# Side-chain substitutions in a nanobody against a Lokiarchaeota nucleotidyl transferase domain

The site on this polymerase nucleotidyl transferase domain-containing protein, from a Candidatus Lokiarchaeota archaeon, mixes aromatic and aliphatic side chains with acidic ones. A binder has to cover the greasy surface without stranding carboxylates away from water or a polar partner. All structures here come from modelling, and every effect on binding is a prediction drawn from those models, not a measurement.

Target sequence: MKRRKALTTERKSDVIDYLKEFVEQIKIRLELECVILYGSRARGDYQPHSDIDLMVIGNFDKPFFDRADYIYEKYNWNWGMDVLCYTPEEFEVQFKKGVVSALDSIYEGICIYGESFFKKYRDKLKILKSRGLRKDPPVWILPKSMTLD

Starting nanobody (VHH) sequence: QVQLQESGGGLVQAGGSLRLSCAASGHTSSLKITGWFRQAPGKEREFVGAIPLENGITSYADSVKDRFTISRDNAKNTVYLEMNNLKPEDTAVYYCAAKTNLYGDYRSVSGYNYWGQGTQVTVSS

Here is the predicted structure of the unmutated complex.
């Protein structure tokens, strides 16, 4: 039986195992709070060549735009990566604003590192959803009577 | 497949203000970051500032920090460069540019996928 060689490299469990090891590598220099795989690779609706979407929350001391350089330097997987790097305070601001990537990372994401941070936001999202926040793909709908702060 | 068009350039006296616009059309959903660059006569094109379209967290070159402000109106697919307290050394052709990824060399010309034609800003003393 011919094996599709790409099957093992395309499986979600393989990339999750890689990302767990990757986190241990970048922790050498980065003080991490939480790392989340999200987007199509987390949902399972990806195209074969889709990038991964990674949310990295940590104690960054560089400006937003300069944070990813070290992460890309260490990244060594077959798929491209789009990464967002926030401090915990910045992530809170984006989450409260209802920014799609922030909400998606919590809603559909797979926590690679920092389960207590992730669970805290999962609990917050559950409350917001009980108050009428809902996802109408690709956007989130916030009822006018609700505030996120 | 993305077209960028700058507008709002012109002649202004030192100390004055101008607001430039960068209108994007075409496959704009692929765009992640808009940057502003400028090129004075005989000089290389230099970074002015950038804005990620989703989160709005701007970055600026040191020479324009506190005088220039980048903002966006995603509903209009437009990014603005508000320039205050203009100086003769701000005289240049101003370009907007757009990137389709979130990171990389956002201060370098080579990091941007799409470019506008440029708009002239002239600051008289």
């Amino acid at each position: 039986m011919k094996r599709r060689k790409a099957l093992t490299t395309e499986r979600k469990s393989d990339v999750i195992d890689y990302l767990k090891e990757f986190v241990e590598q970048i922790k050498i220099r980065l003080e991490l709070e939480c790392v989340i795989l999200y987007g199509s690779r987390a949902r399972g609706d990806y195209q074969p060549h889709s990038d991964i979407d990674l949310m990295v929350i940590g104690n960054f001391d560089k400006p937003f735009f300069d944070r990813a350089d070290y992460i890309y330097e260490k990244y060594n997987w077959n798929w491209g990566m789009d990464v967002l790097c926030y401090t915990p305070e910045e992530f809170e601001v984006q989450f409260k604003k209802g920014v799609v990537s922030a909400l998606d990372s919590i809603y559909e994401g797979i926590c690679i590192y920092g389960e207590s941070f992730f669970k805290k936001y999962r609990d917050k999202l559950k409350i917001l959803k009980s108050r009428g926040l809902r996802k109408d793909p690709p956007v989130w709908i916030l009822p006018k009577s609700m505030t996120l702060d | 497949q993305v077209q960028l068009q700058e507008s709002g350039g012109g002649l202004v006296q030192a100390g004055g203000s101008l607001r430039l616009s960068c209108a994007a059309s075409g496959h704009t959903s692929s765009l992640k970051i808009t940057g502003w660059f400028r090129q004075a006569p005989g000089k290389e094109r230099e970074f002015v500032g950038a804005i990620p379209l989703e989160n709005g967290i701007t970055s600026y070159a040191d020479s324009v920090k506190d005088r220039f402000t980048i903002s966006r109106d995603n509903a209009k697919n437009t990014v603005y460069l508000e320039m205050n307290n203009l100086k003769p050394e701000d005289t240049a052709v101003y370009y907007c540019a757009a990137k389709t990824n979130l990171y990389g060399d956002y201060r370098s010309v080579s990091g941007y996928n799409y470019w506008g034609q440029g708009t002239q800003v002239t600051v008289s003393s």

Residues are numbered sequentially along each chain, without an antibody numbering scheme. In the starting model, the binder's CDR2 lies against target Phe64, Phe65, Tyr86, Val99 and Ser101, while CDR3 reaches Phe65, Asp66, Tyr72 and Leu84. Each mutant is built on, and compared with, the best design so far, called the working design.

## Leu102Asp

Binder Leu102, in CDR3, packs against target Leu84 on a strand. Replacing it with aspartate is predicted to hurt binding badly. The mutant has no reliable docked arrangement, so its contacts are unknown. A carboxylate is probably a poor neighbour for both the nonpolar Leu84 and the nearby target Asp82.

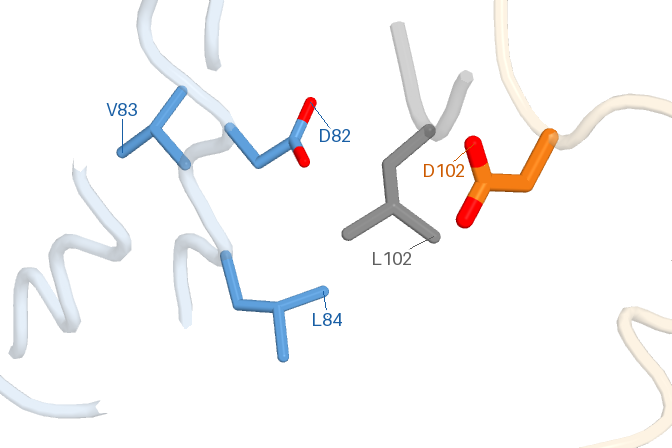
Leu102Asp beside target Asp82, Val83 and Leu84, with the old side chain in gray, the new one in orange and target residues in blue. Here and below, any dashes link polar atoms that lie close in one sampled model; the text counts only contacts that most of the models share.

## Leu102Glu

Glutamate puts a longer acid in place of the same leucine, the partner of target Leu84. It yields a binder expected to grip the target far less firmly than the working design. Again the model does not settle on a placement. The extra methylene is no remedy, which suggests that negative charge, or the loss of leucine's nonpolar bulk, is the trouble with both acids.

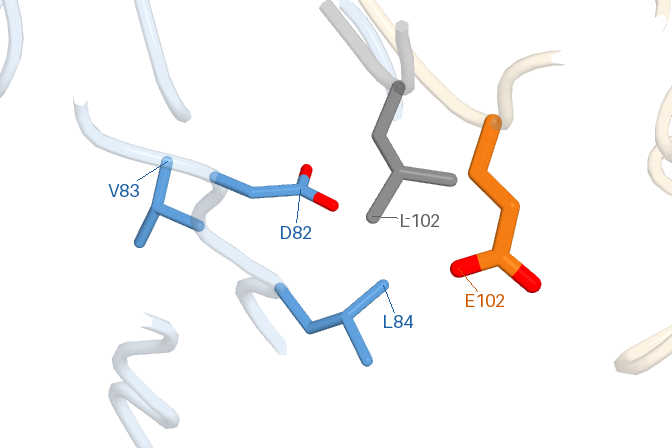
Leu102Glu with target Asp82, Val83 and Leu84.

## Glu54Asn

Binder Glu54, in CDR2, rests against target Val99 and Ser101 and hydrogen-bonds to both the side chain and the backbone of that serine. As a variant of the working design, Glu54Asn is predicted to be a much weaker binder. No dependable complex emerges. Asparagine is shorter and neutral, and likely cannot reproduce the reach and accepting strength of the carboxylate.

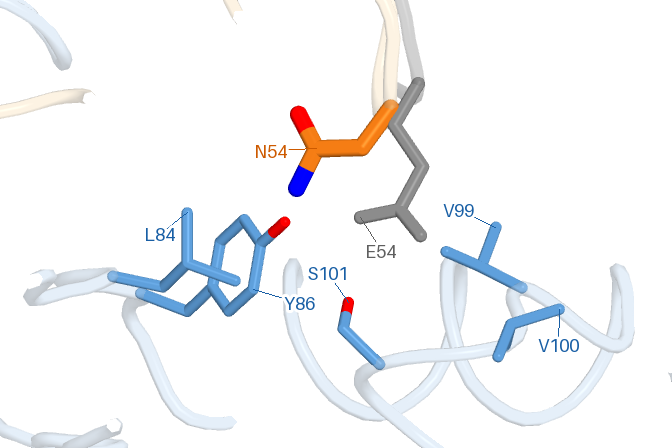
Glu54Asn among target Leu84, Tyr86, Val99, Val100 and Ser101.

## Tyr106Phe

Binder Tyr106, in CDR3, packs on target Phe65 and hydrogen-bonds to Asp66, both in a helix. With the hydroxyl removed by Tyr106Phe, the modelled complex strengthens. Phe106 keeps the Phe65 contact and gives up the hydrogen bond. That bond may not have repaid the cost of stripping water from the hydroxyl. The substitution joins the working design.

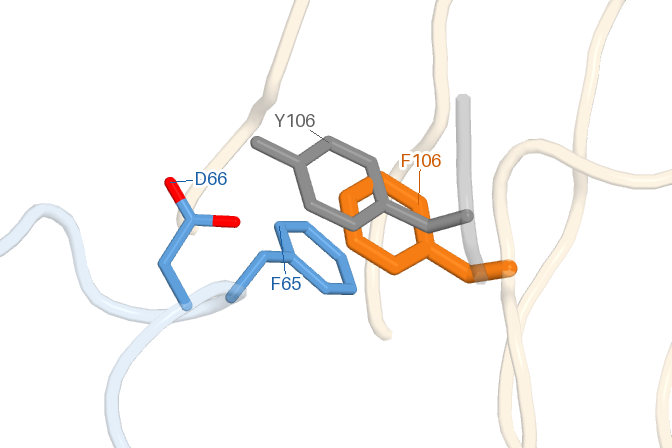
Tyr106Phe next to target Phe65 and Asp66.

## Asn101Tyr

Next is Asn101Tyr, at a binder CDR3 position that only grazes target Asp82. It is predicted to hurt binding. The tyrosine finds no lasting partner, and binder Leu102 loses its packing and backbone hydrogen bond with Asp82. Binder Ile33 gains contact with target Phe65, and binder Ile57 with Tyr86, but this does not compensate. The bulky ring may displace the neighbouring stretch of loop.

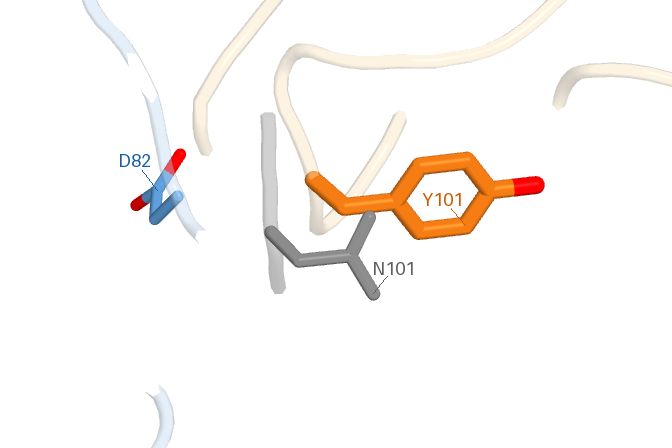
Asn101Tyr near target Asp82.

## Asn55Tyr

Binder Asn55, in CDR2, touches target Phe64 and hydrogen-bonds to Tyr86. Asn55Tyr yields a nanobody with a far looser predicted hold on the target. Its position on the target is too uncertain to assign contacts. Tyrosine can also hydrogen-bond, but its hydroxyl sits much farther from the backbone, and the ring probably does not fit where the small amide does.

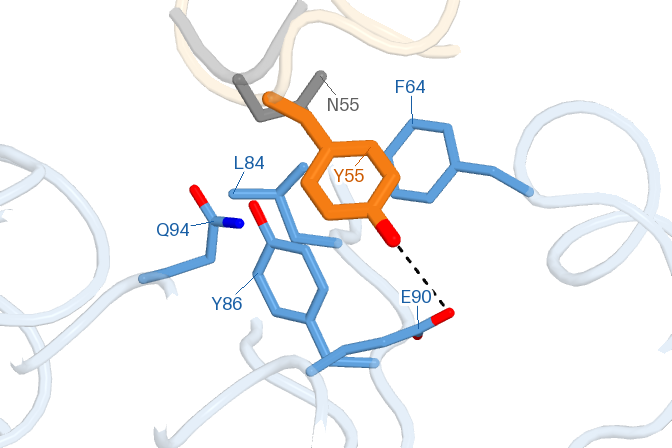
Asn55Tyr with target Phe64, Leu84, Tyr86, Glu90 and Gln94.

## Ala50Met

In the working design, binder Ala50 of CDR2 makes only glancing contact with target Phe65. The Ala50Met variant is computed to be a much weaker binder. Methionine does pack on Phe65, so the contacts alone do not explain the loss. One possibility is that the longer side chain crowds the other binder residues gathered around that ring.

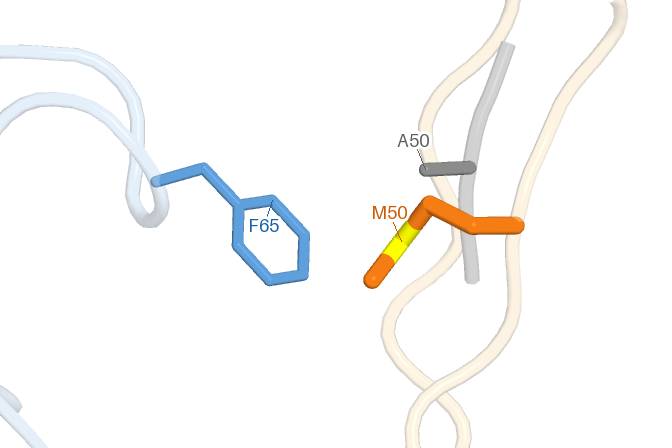
Ala50Met beside target Phe65.

## Tyr103Asn

Binder Tyr103, in CDR3, lies against target Tyr72 and Met81. After Tyr103Asn, the complex is predicted to hold about as well as before. Asparagine still touches Tyr72 and forms hydrogen bonds to it and to the backbone of target Val83, while binder Ile33 gains packing on Phe65. Target Asp82, however, loses its salt bridge with binder Lys32 and its contacts with binder Leu102. Gains and losses appear to cancel, and the working design keeps tyrosine.

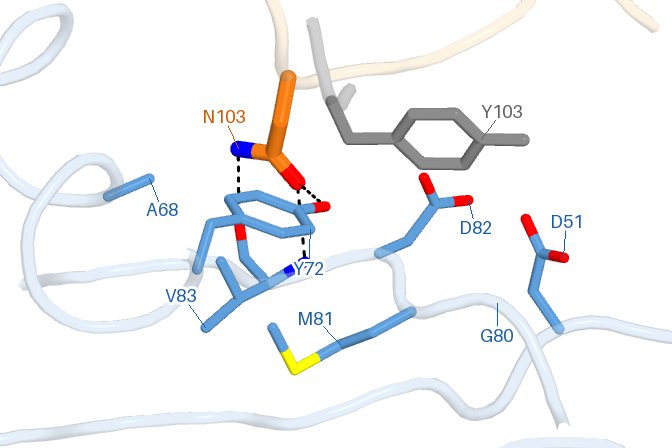
Tyr103Asn with target residues including Tyr72, Met81, Asp82 and Val83.

## Glu54Phe

Glu54Phe puts an aromatic ring in place of the binder glutamate that contacts target Val99 and hydrogen-bonds to Ser101. The predicted harm to binding is large. The ring packs on target Phe64 and Leu84 instead, and binder Ile33 gains contact with Phe65, but the bonds to Ser101 are gone. Together with the asparagine result, this suggests that glutamate's polar attachment is worth more than added nonpolar contact.

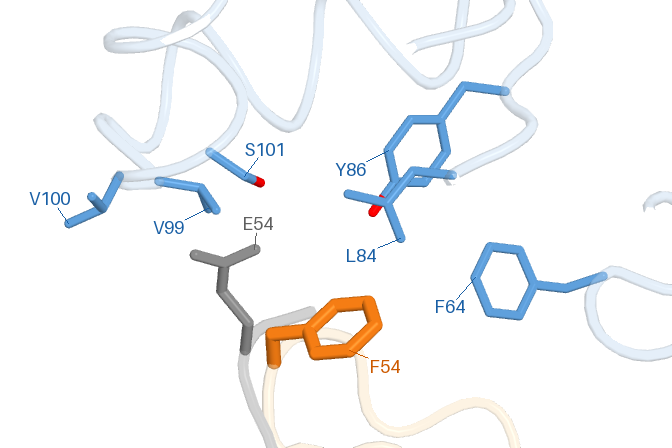
Glu54Phe with target Phe64, Leu84, Tyr86, Val99, Val100 and Ser101.

## Ser59Gly

Binder Ser59, in CDR2, packs against target Phe65. Removing its side chain gives a binder expected to grip about as firmly as the working design. Glycine only brushes Phe65, while binder Ala50 now packs on the ring. The serine's contribution seems small or easily replaced, and the substitution is not carried forward.

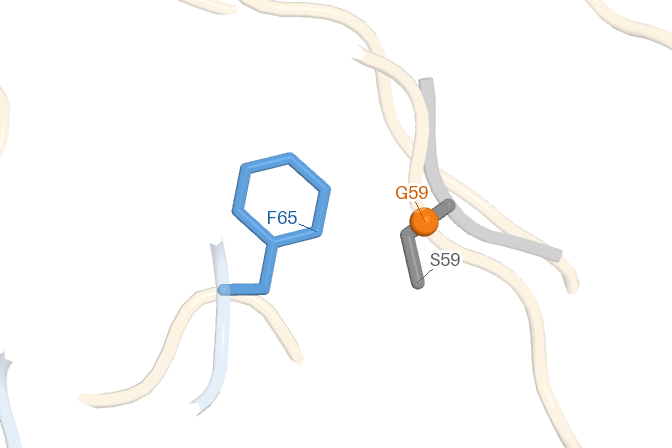
Ser59Gly beside target Phe65.

## Arg107Glu

Binder Arg107, in CDR3, forms a salt bridge with target Asp66. The charge-reversed Arg107Glu variant is predicted to be a weaker binder. Glutamate makes no persistent contact with the target. The likely cause is the loss of the ion pair, perhaps compounded by repulsion from Asp66.

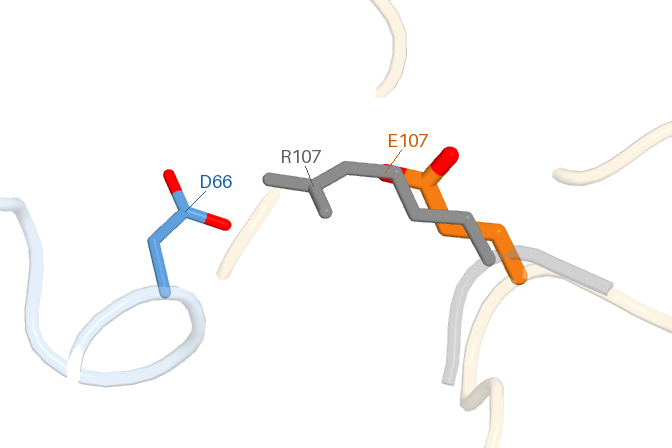
Arg107Glu near target Asp66.

## Phe106Met

Binder Phe106 packs on target Phe65. With methionine in its place, the modelled complex stays about as stable as before. Met106 packs on the same ring. Taken with the tyrosine comparison, this suggests that the position rewards a nonpolar side chain and does not require an aromatic one. Phenylalanine stays in the working design.

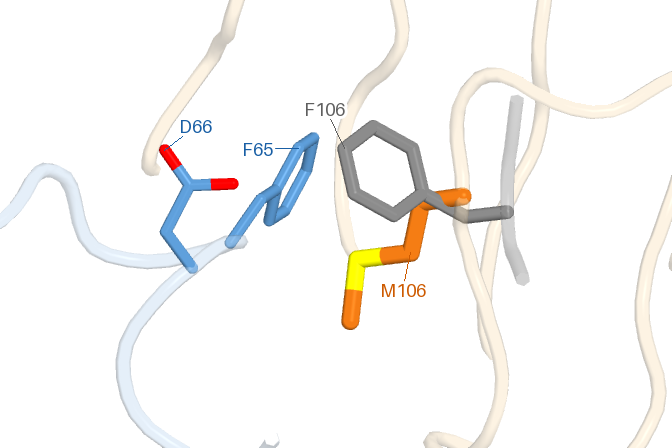
Phe106Met next to target Phe65 and Asp66.

## Lys32Tyr

In CDR1, Lys32Tyr replaces the binder lysine that forms a salt bridge with target Asp82. It is predicted to hurt binding severely, and no trustworthy bound arrangement is found. Tyrosine removes a positive charge near target Asp53 and Asp82 and adds a rigid ring. Both may matter, since Tyr103Asn loses the same salt bridge with little net effect.

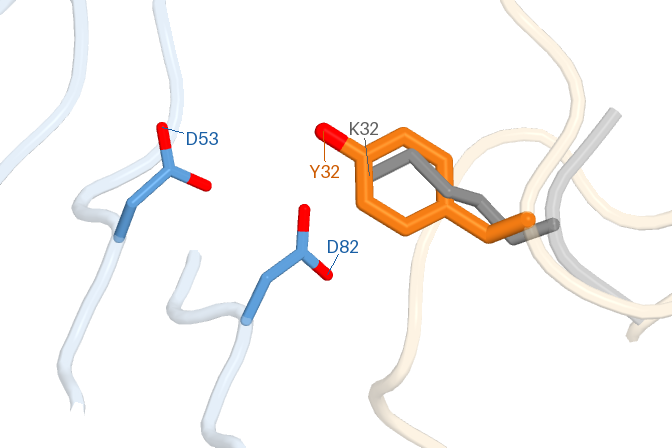
Lys32Tyr with target Asp53 and Asp82.

## Ile57Phe

Binder Ile57, in CDR2, packs against target Phe64. Ile57Phe yields a binder that, in the model, grips the target more firmly. The ring keeps Phe64 and extends to target Tyr86 and Glu90. Binder Ile33 and Ala50 also gain packing on Phe65, and binder Tyr103 on target Gly80. A nonpolar side chain with longer reach probably fills this space better and helps seat the other loops. Phe57 is carried forward.

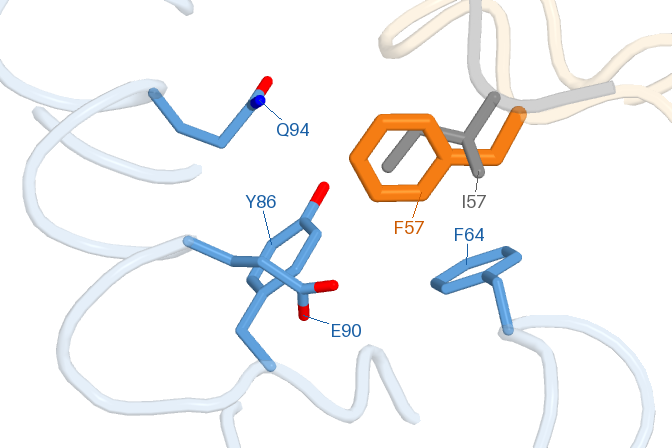
Ile57Phe with target Phe64, Tyr86, Glu90 and Gln94.

## Phe57Gly

Phe57Gly strips away the binder ring that now spans target Phe64, Tyr86 and Glu90. This variant is predicted to bind far more weakly than the working design. The model cannot place it on the target with confidence. Glycine presumably leaves the nonpolar surface uncovered and may also make CDR2 more flexible.

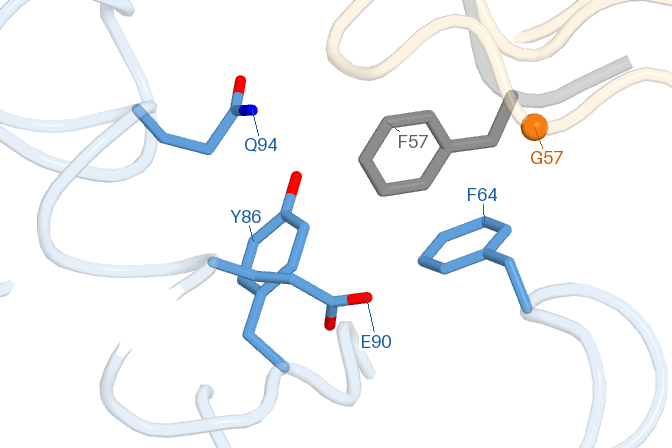
Phe57Gly with target Phe64, Tyr86, Glu90 and Gln94.

## Thr100Tyr

Binder Thr100, in CDR3, has only marginal contact with target Asp82. With Thr100Tyr, the computed strength of the complex is essentially unchanged. Tyrosine likewise does little more than graze Asp82, so the added bulk probably lies outside the interface. The working design keeps threonine.

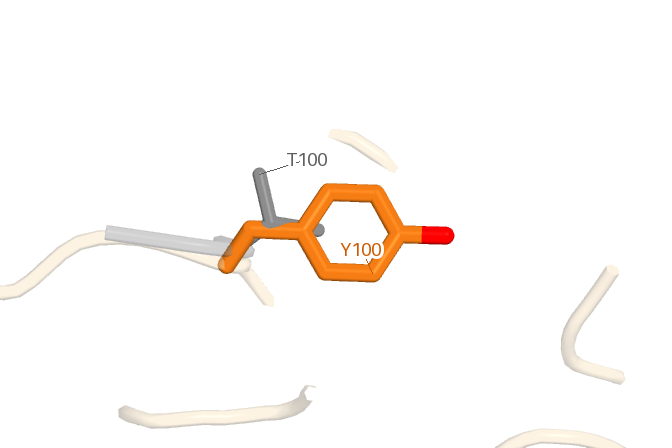
Thr100Tyr, with no target residue close enough to be drawn.

## Pro52Phe

Consider Pro52Phe, in CDR2, where the binder proline sits against target Phe64 and Phe65. It is predicted to help binding. Phenylalanine retains those contacts and also reaches target Leu84, although binder Phe57 loses its packing on Tyr86. The larger ring likely covers more of the nonpolar surface between helix and strand. Phe52 enters the working design.

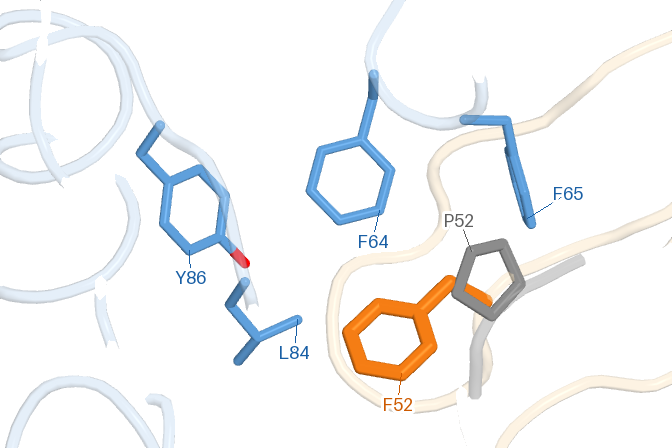
Pro52Phe among target Phe64, Phe65, Leu84 and Tyr86.

## Phe57Met

With Phe52 in place, binder Phe57 packs on target Phe64 and Glu90. Phe57Met yields a binder predicted to hold on about equally well. Methionine keeps Phe64 and lets go of Glu90. In this setting a long nonpolar side chain against Phe64 appears sufficient, and the Glu90 contact seems to add little. The working design retains phenylalanine.

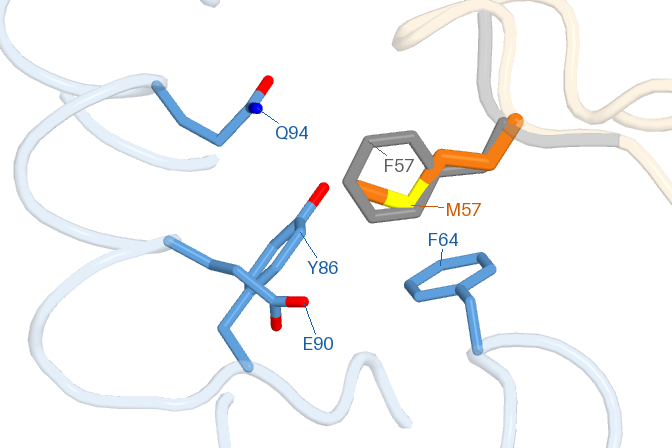
Phe57Met with target Phe64, Tyr86, Glu90 and Gln94.

## The resulting design

The best design overall combines Tyr106Phe, Ile57Phe and Pro52Phe. It is predicted to bind far better than the starting nanobody, and its interface is modelled with confidence.

Final sequence: QVQLQESGGGLVQAGGSLRLSCAASGHTSSLKITGWFRQAPGKEREFVGAIFLENGFTSYADSVKDRFTISRDNAKNTVYLEMNNLKPEDTAVYYCAAKTNLYGDFRSVSGYNYWGQGTQVTVSS

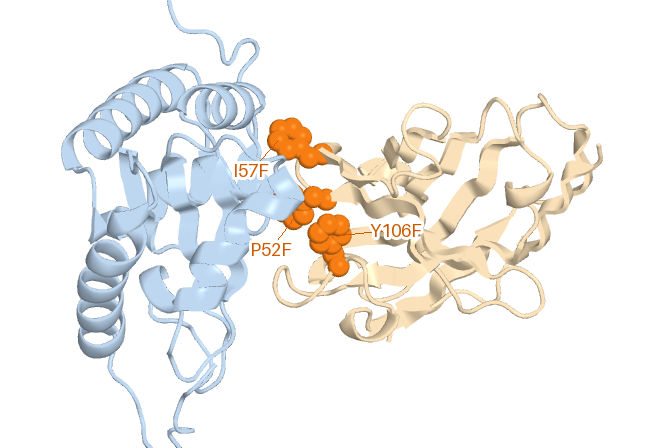
The whole final complex, with the target in pale blue, the binder in pale orange and the side chains that differ from the start as orange spheres.

## What this target wants from a binder

The predictions favor nonpolar coverage of target Phe64, Phe65 and Leu84. On the binder, that means phenylalanine at 52, phenylalanine or methionine at 57 and 106, and leucine at 102. Extra bulk is not favored everywhere: alanine is preferred to methionine at 50, even though methionine makes closer contact with Phe65.

Around this core, the models favor keeping specific polar pairs: binder Glu54 with target Ser101, binder Asn55 with target Tyr86, binder Lys32 with target Asp82, and binder Arg107 with target Asp66. Binder positions 59, 100 and 103 are more forgiving, accepting glycine, tyrosine and asparagine respectively with little predicted change.

The predictions argue against acids at binder positions 102 and 107, tyrosine at 32, 55 and 101, asparagine or phenylalanine at 54, and glycine at 57. At 106, they favor a plain nonpolar side chain over tyrosine, despite its hydrogen bond to target Asp66.